# Editing a nanobody against a HicA toxin

The starting design is a 125-residue nanobody, modelled against the strands and helices of a bacterial addiction module toxin of the HicA family.

Target sequence: MKYGELTKKLRRLGIEFRRQARGSHEIWWDPKRKLYTVIPNHPGKEIKRKTLAGILRDFGLKEDDLGRL

Starting design: EVQLVESGGGLVQPGGSLRLSCAASGFDLEYNVMAWFRQAPGKEREGVSGIRLVRPYIYYADSVKGRFTISSDNAKNTVYLQMNSLRPEDTAVYYCARVLSLQLEYDQDDVFNYWGKGTLVTVSS

Folding the sequences together gives this model.
């Protein structure tokens, strides 16, 4: 899954860009739950499986949840 | 001001146990992810374990699962790392940190995080 697809799906859940971090890393958050994650912005590249797992972990999501979006 | 003070490090034989403590001040644990990182000589700092109290979740790196247990005592504003079945490869300086995220695969020190000074754990015969 690439950055554009992931962030599009996260926005459908009310998760928003918060601010730019160092390098290509962005801070995204769920304002309703005050949960944060870090997403690398490499638009043409697949997000590494461990990175995706960590992002989903921060929001209590499973890959199946993303499949429905 | 935010402060994190680690303690409990030392020299221990392989197979032994240590309990690390991280006393936090200047913030409540509740809305934060608290984590342990470690850095062995000549290596990059790596995430060991993390705990989030709101919408609770506990994370362990694969290398320590089943051997290490993270916990907290909210009354003392303190996080613990119980380390059992210690191995020579666990030798490192262990850092307590306040981080934004349970993505402990990344170094998170530079923008959003607070770090203790670290406590040395040496596992050697």
């Amino acid at each position: 899954m690439k950055y554009g697809e992931l962030t599009k799906k996260l926005r459908r859940l009310g998760i928003e860009f918060r601010r730019q971090a160092r390098g290509s890393h962005e801070i995204w958050w769920d304002p309703k739950r005050k949960l944060y994650t870090v997403i690398p912005n490499h638009p043409g590249k697949e997000i590494k499986r461990k990175t995706l797992a960590g992002i989903l972990r921060d929001f209590g999501l499973k890959e199946d949840d993303l499949g429905r979006l | 001001e935010v402060q994190l003070v680690e303690s409990g490090g030392g020299l221990v034989q392989p197979g032994g146990s240590l309990r690390l403590s991280c006393a936090a001040s200047g913030f409540d644990l509740e809305y934060n992810v608290m984590a342990w990182f470690r850095q062995a000589p000549g290596k990059e700092r790596e995430g060991v374990s993390g705990i989030r109290l709101v919408r609770p979740y506990i994370y362990y790196a694969d290398s320590v699962k089943g051997r290490f247990t993270i916990s907290s005592d909210n009354a003392k504003n303190t996080v613990y790392l119980q380390m059992n079945s210690l191995r020579p490869e666990d030798t490192a300086v262990y850092y307590c940190a306040r981080v934004l995220s349970l993505q402990l695969e990344y170094d998170q020190d530079d923008v959003f995080n607070y770090w203790g000074k670290g406590t040395l754990v040496t596992v050697s015969s």

Residues are numbered sequentially along each chain, not by an antibody scheme. The binder's CDR3 loop supplies most of the interface: L100 rests on target I27 and Y36, S101 and the L102 backbone hydrogen-bond to target D58, and Q103 bonds to the backbone of target V38. In CDR2, R52 and R55 lean on target L35, while Y57 and Y59 meet target R57.

All structures and outcomes here come from computation, not from experiment.

## Y57A+Q108E

Problem: Binder Y57 lies against target R57, while Q108 has no steady partner. Does Y57A+Q108E favour or disfavour binding?

Solution: It favours predicted binding and becomes the running best. A57 only grazes target R57, which also loses its bonds to binder L102 and E105, and E108 has no lasting contact yet. The contacts do not explain the gain.

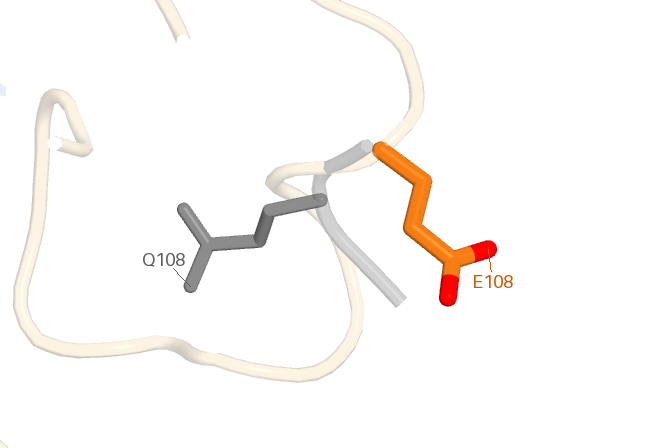
Q108E has no target residue near enough to draw; close-ups show old side chains in gray, new ones in orange and target residues in blue. Only one of the repeated predictions is pictured each time, with dashes for its possible hydrogen bonds; the text counts only contacts that most of the models share.

## S101T

Problem: Binder S101 now only brushes target Y36, T37, V38 and D58. Does the S101T candidate bind more tightly than the running best?

Solution: Yes, it is predicted to bind more tightly, and the edit stays. T101 hydrogen-bonds to target D58, and binder D110 gains contact with target R19. Threonine's extra methyl group may hold the hydroxyl in a bonding orientation.

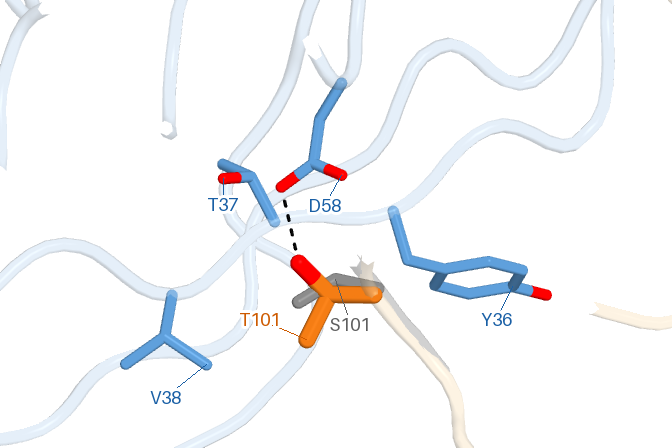
S101T beside target Y36, T37, V38 and D58.

## L102Y

Problem: Binder L102 rests on target R57 and bonds through its backbone to target D58. Is L102Y bad news for binding?

Solution: Yes, very bad news in the prediction, so leucine stays. The candidate cannot be placed reliably on the target. Perhaps a rigid ring fits poorly against this helix.

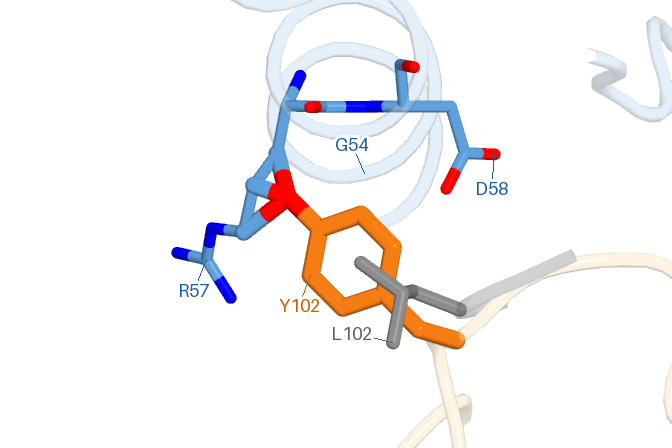
L102Y with target G54, R57 and D58.

## R55G+T101S

Problem: Binder R55 touches target L35 and the similarly charged R33, while T101 bonds to target D58. Does R55G+T101S favour or disfavour binding?

Solution: It disfavours modelled binding and is dropped. G55 has no steady contact, S101 loses the hydrogen bond, and binder D110 lets go of target R19, although binder R52 gains a salt bridge to target D58. Undoing the helpful S101T probably explains some of the loss.

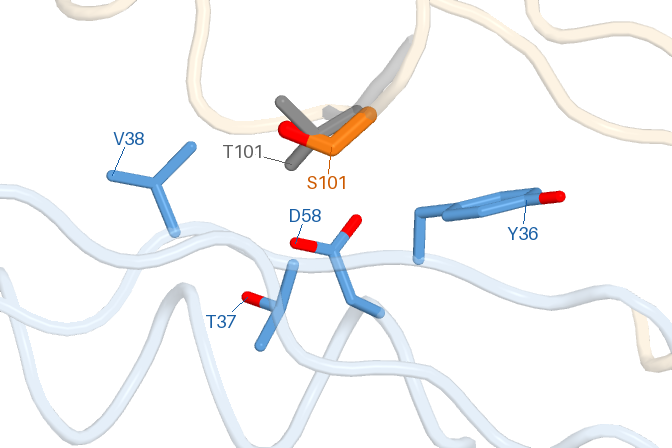
T101S near target Y36, T37, V38 and D58.

## R52Y+E108R

Problem: Binder R52 touches target L35 and bonds to the backbone of target D58. Binder E108 now meets target R22 and bonds to target H25. Does R52Y+E108R tighten binding?

Solution: No, predicted binding is far weaker, and neither edit is kept. Y52 still touches target L35 but loses the backbone bond, while R108 hardly reaches target R22. The missing bond and repulsion between arginines could both contribute.

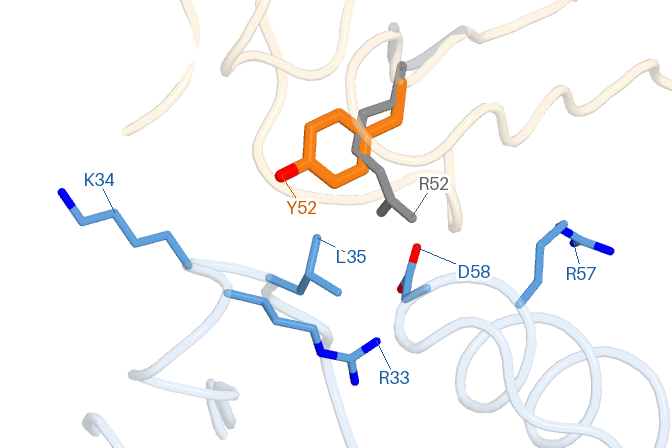
R52Y among target R33, L35, R57 and D58.

## L100K+L102I

Problem: Binder L100 sits on target I27 and Y36, and L102 contacts target R57 and D58. Is L100K+L102I bad news for binding?

Solution: Yes, the prediction is far worse, with no dependable placement, so the running best stands. Lysine may bring a charge into a greasy patch, and isoleucine's branching may crowd the backbone, but their effects cannot be separated.

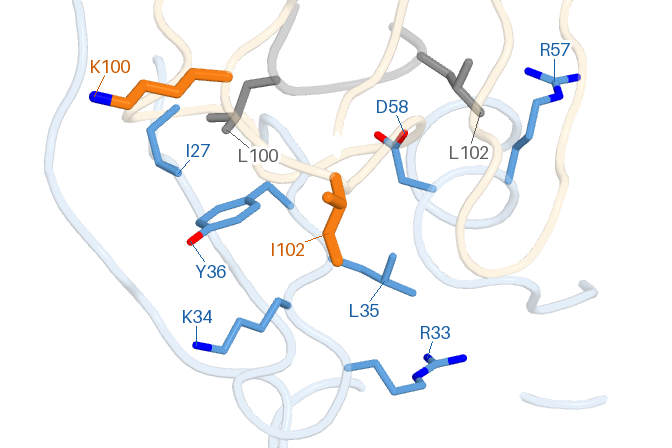
L100K+L102I laid onto the earlier pose, near target I27, Y36, R57 and D58.

## R55P+I58T

Problem: Binder R55 lies against target R33 and L35, while I58 skims target R57. Does R55P+I58T favour or disfavour binding?

Solution: It favours computed binding, and both edits carry forward. P55 keeps the contact with target L35, and T58 remains peripheral. Removing a positive charge beside target R33 plausibly helps, though neither edit is tested alone and the earlier candidate containing R55G fares worse.

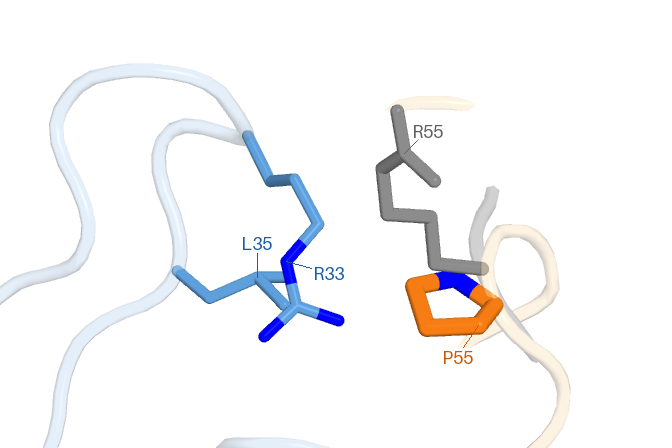
R55P next to target R33 and L35.

## E30R+V111Y

Problem: Binder E30, in CDR1, has no steady partner, and V111, in CDR3, just reaches target I27 and V38. Does E30R+V111Y bind more tightly than the running best?

Solution: Yes, more tightly in the model, and it becomes the running best. R30 stays unengaged, but Y111 spreads over target A21, I27 and V38. Binder F112 also meets target R19, while E108 loses its bond to target H25. The larger ring probably covers nonpolar strand surface that valine leaves open.

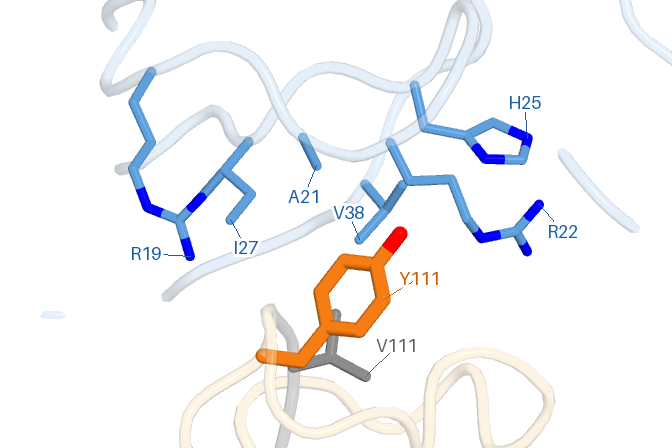
V111Y with target residues including A21, I27 and V38.

## Y111S

Problem: Binder Y111 covers target A21, I27 and V38. Is Y111S bad news for binding?

Solution: Yes, predicted binding weakens, so tyrosine stays. S111 makes no lasting contact, and binder T101 trades its bond to target D58 for contact with target Y36 and T37. Since serine also has a hydroxyl, this single edit suggests that the ring's bulk and reach matter.

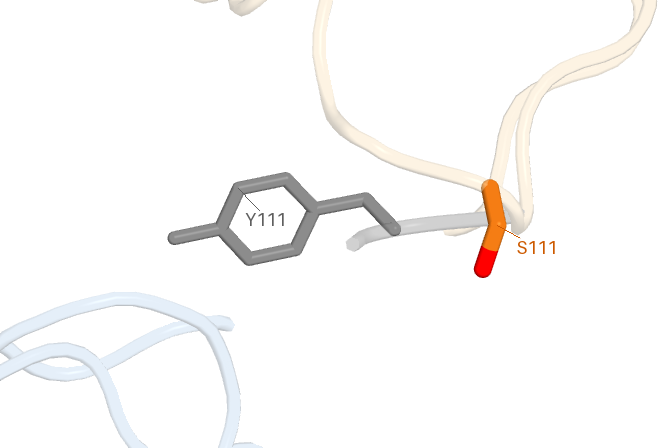
Y111S, with the old binder laid onto the new pose and no target residue close enough to draw.

## R52M+Y111M

Problem: Binder R52 touches target L35 and D58 and bonds to the target backbone at R57 and D58. Binder Y111 covers target A21, I27 and V38. Does R52M+Y111M favour or disfavour binding?

Solution: It disfavours predicted binding and is set aside. M52 touches target D58 without the hydrogen bonds, and M111 finds no stable partner. Methionine probably replaces neither arginine's hydrogen-bond donors nor tyrosine's flat face.

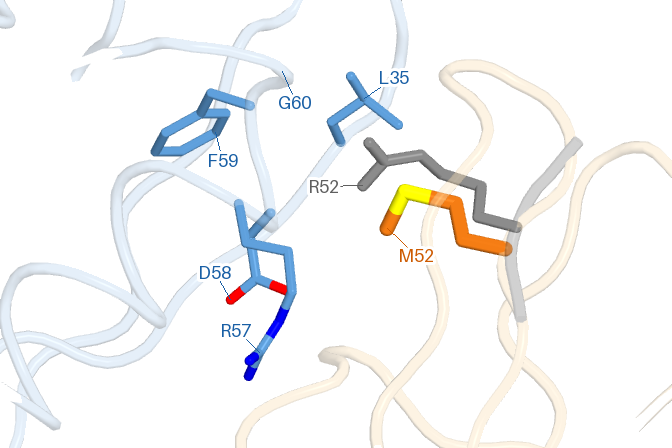
R52M near target L35, R57, D58 and G60.

## L29V+N32K+F112V

Problem: Binder L29 and N32, in CDR1, make no steady contact, while F112 leans on target R19. Does L29V+N32K+F112V bind more tightly than the running best?

Solution: Yes, it is expected to, and all three edits stay. None of the new side chains holds onto the target, so the contacts leave this gain unexplained.

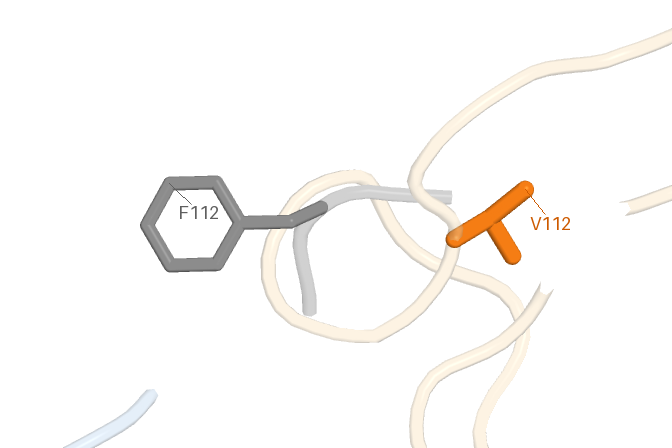
F112V, with the old binder overlaid on the new pose and no target residue within drawing range.

## L100F+T101F+L102G

Problem: Binder L100 touches target I27 and Y36, T101 bonds to target D58, and L102 engages target R57 and D58. Is L100F+T101F+L102G bad news for binding?

Solution: Yes, very bad news for predicted binding, and it is discarded. No trustworthy pose emerges. Added bulk, a lost hydroxyl and glycine's flexibility could each unsettle this central stretch of CDR3.

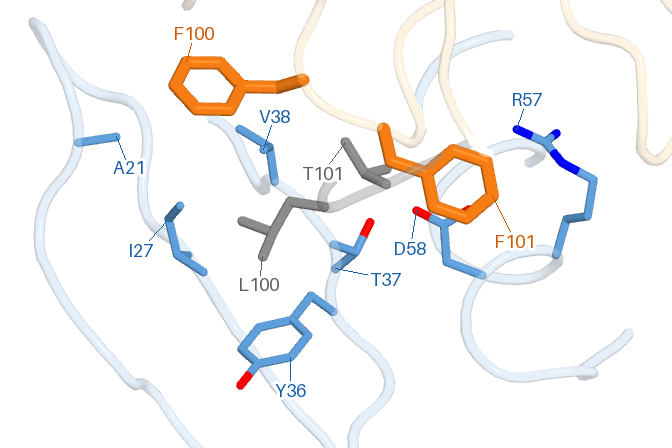
L100F+T101F amid target I27, Y36, V38 and D58.

## D110W

Problem: Binder D110 holds target R19 through a salt bridge and a backbone hydrogen bond. Does D110W favour or disfavour binding?

Solution: It strongly disfavours modelled binding, so aspartate stays. W110 settles on target A21, R22 and H25, but the bonds to target R19 vanish and binder Y111 loses its nonpolar patch. Tryptophan appears to sacrifice a charge pair while displacing a useful neighbour.

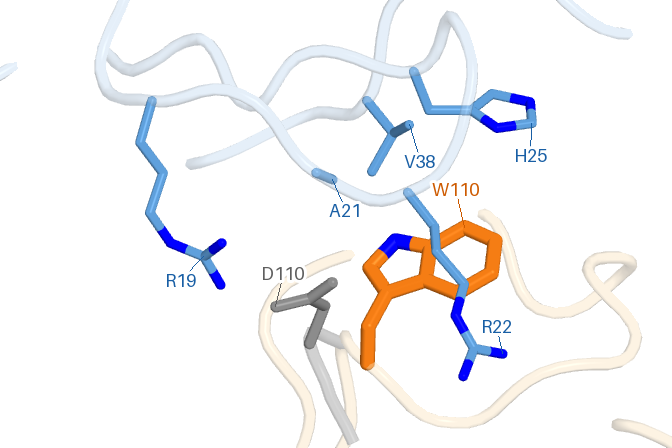
D110W with target R19, A21, R22 and H25.

## L100K+L102H

Problem: Binder L100 meets target I27 and Y36, and L102 meets target R57 and D58. Does L100K+L102H tighten binding?

Solution: No, the predicted binding is far weaker and the pose uncertain, so both leucines remain. L100K has now appeared in two poor candidates, which casts suspicion on it, but each also replaces L102, a position sensitive on its own.

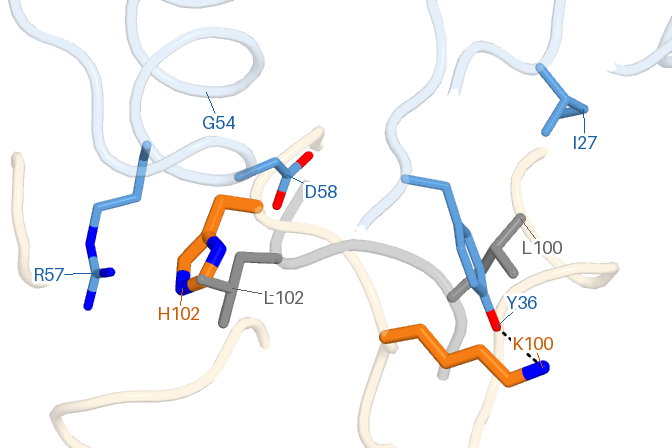
L100K+L102H beside target I27, Y36, R57 and D58.

## Y106E

Problem: Binder Y106 now rests on target H25 and V38. Is Y106E bad news for binding?

Solution: Yes, computed binding suffers greatly, and the edit is rejected. E106 only brushes target H25 and T51. Binder E108 also loses its packing against target R22, and D110 its salt bridge to target R19. The ring likely braces this part of the loop in a way that a carboxylate cannot.

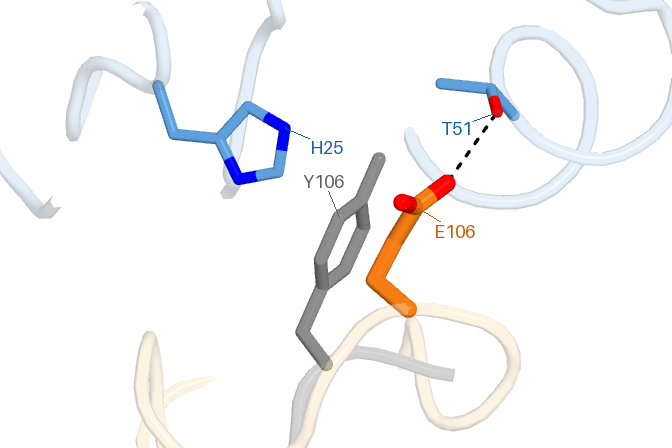
Y106E near target H25 and T51, with the old binder laid onto the new pose.

## Y59N+Q103R+E108I

Problem: Binder Y59 touches target R57, Q103 bonds to target T37 and V38 while resting on target G54, and E108 forms a salt bridge with target R22. Does Y59N+Q103R+E108I favour or disfavour binding?

Solution: It heavily disfavours predicted binding and is dropped. N59 adds a hydrogen bond to target R57, but R103 loses the one to target T37, and I108 cannot pair with target R22. Those losses may outweigh the gain.

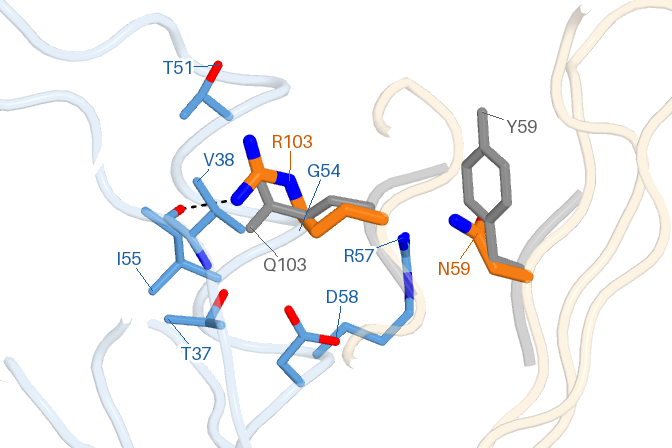
Y59N+Q103R among target T37, V38, G54 and R57.

## P55M+L100F

Problem: Binder P55 touches target L35, and L100 sits on target I27 and Y36. Does P55M+L100F bind more tightly than the running best?

Solution: No, far less tightly in the prediction, so neither edit stays. F100 keeps leucine's partners, and M55 adds target R33. Binder D107 and D109 replace E108 at target R22, while D110 loses its backbone bond to target R19. Extra bulk may shift CDR3, though the contacts do not clearly explain so large a drop.

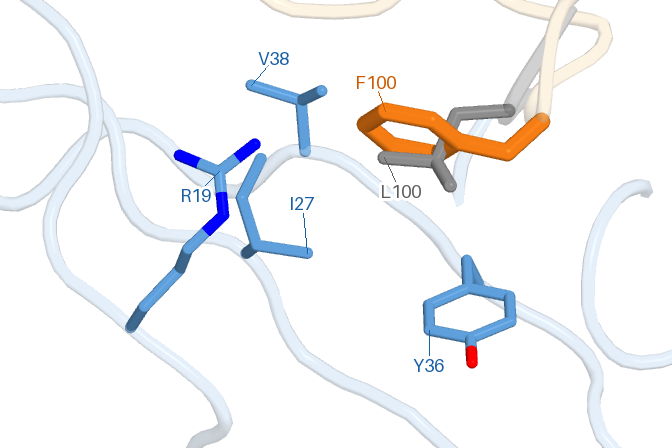
L100F with target R19, I27, Y36 and V38.

## What this target wants from a binder

The best design overall carries L29V+E30R+N32K+R55P+Y57A+I58T+S101T+Q108E+V111Y+F112V. It is predicted to bind far better than the starting design, with a confidently modelled interface.

Final design: EVQLVESGGGLVQPGGSLRLSCAASGFDVRYKVMAWFRQAPGKEREGVSGIRLVPPATYYADSVKGRFTISSDNAKNTVYLQMNSLRPEDTAVYYCARVLTLQLEYDEDDYVNYWGKGTLVTVSS

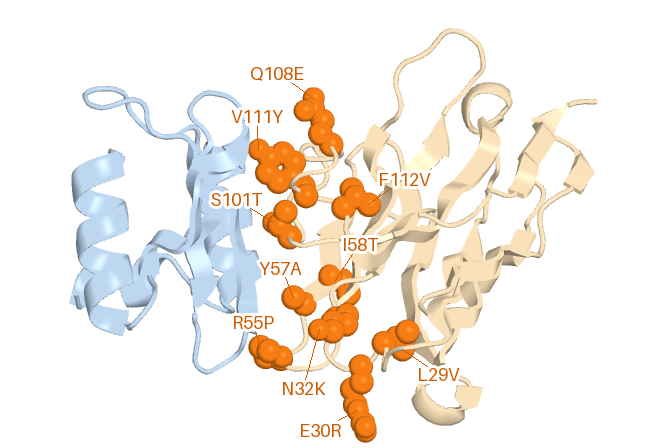
The final complex, with the target in pale blue, the binder in pale orange and side chains that differ from the start as orange spheres.

The predictions favour a closely fitted CDR3 core: leucine at 100 on target I27 and Y36, threonine at 101 bonding to target D58, leucine at 102 against target R57, and glutamine at 103 bonding to target T37 and V38. Along the strands, they favour tyrosines at binder 106 and 111 covering target A21, H25, I27 and V38, and acids at binder 108 and 110 pairing with target R22 and R19.

Outside CDR3, the favoured design has R52 bonding to the target backbone, a compact, uncharged P55 on target L35, Y59 on target R57, and framework D62 paired with target K50.

The predictions argue against adding bulk or charge at binder positions 100 to 102, removing either of those CDR3 tyrosine rings, or giving up the acids that face the target's arginines. Extra contacts alone are a poor guide, since a larger side chain can gain them while its neighbours lose theirs.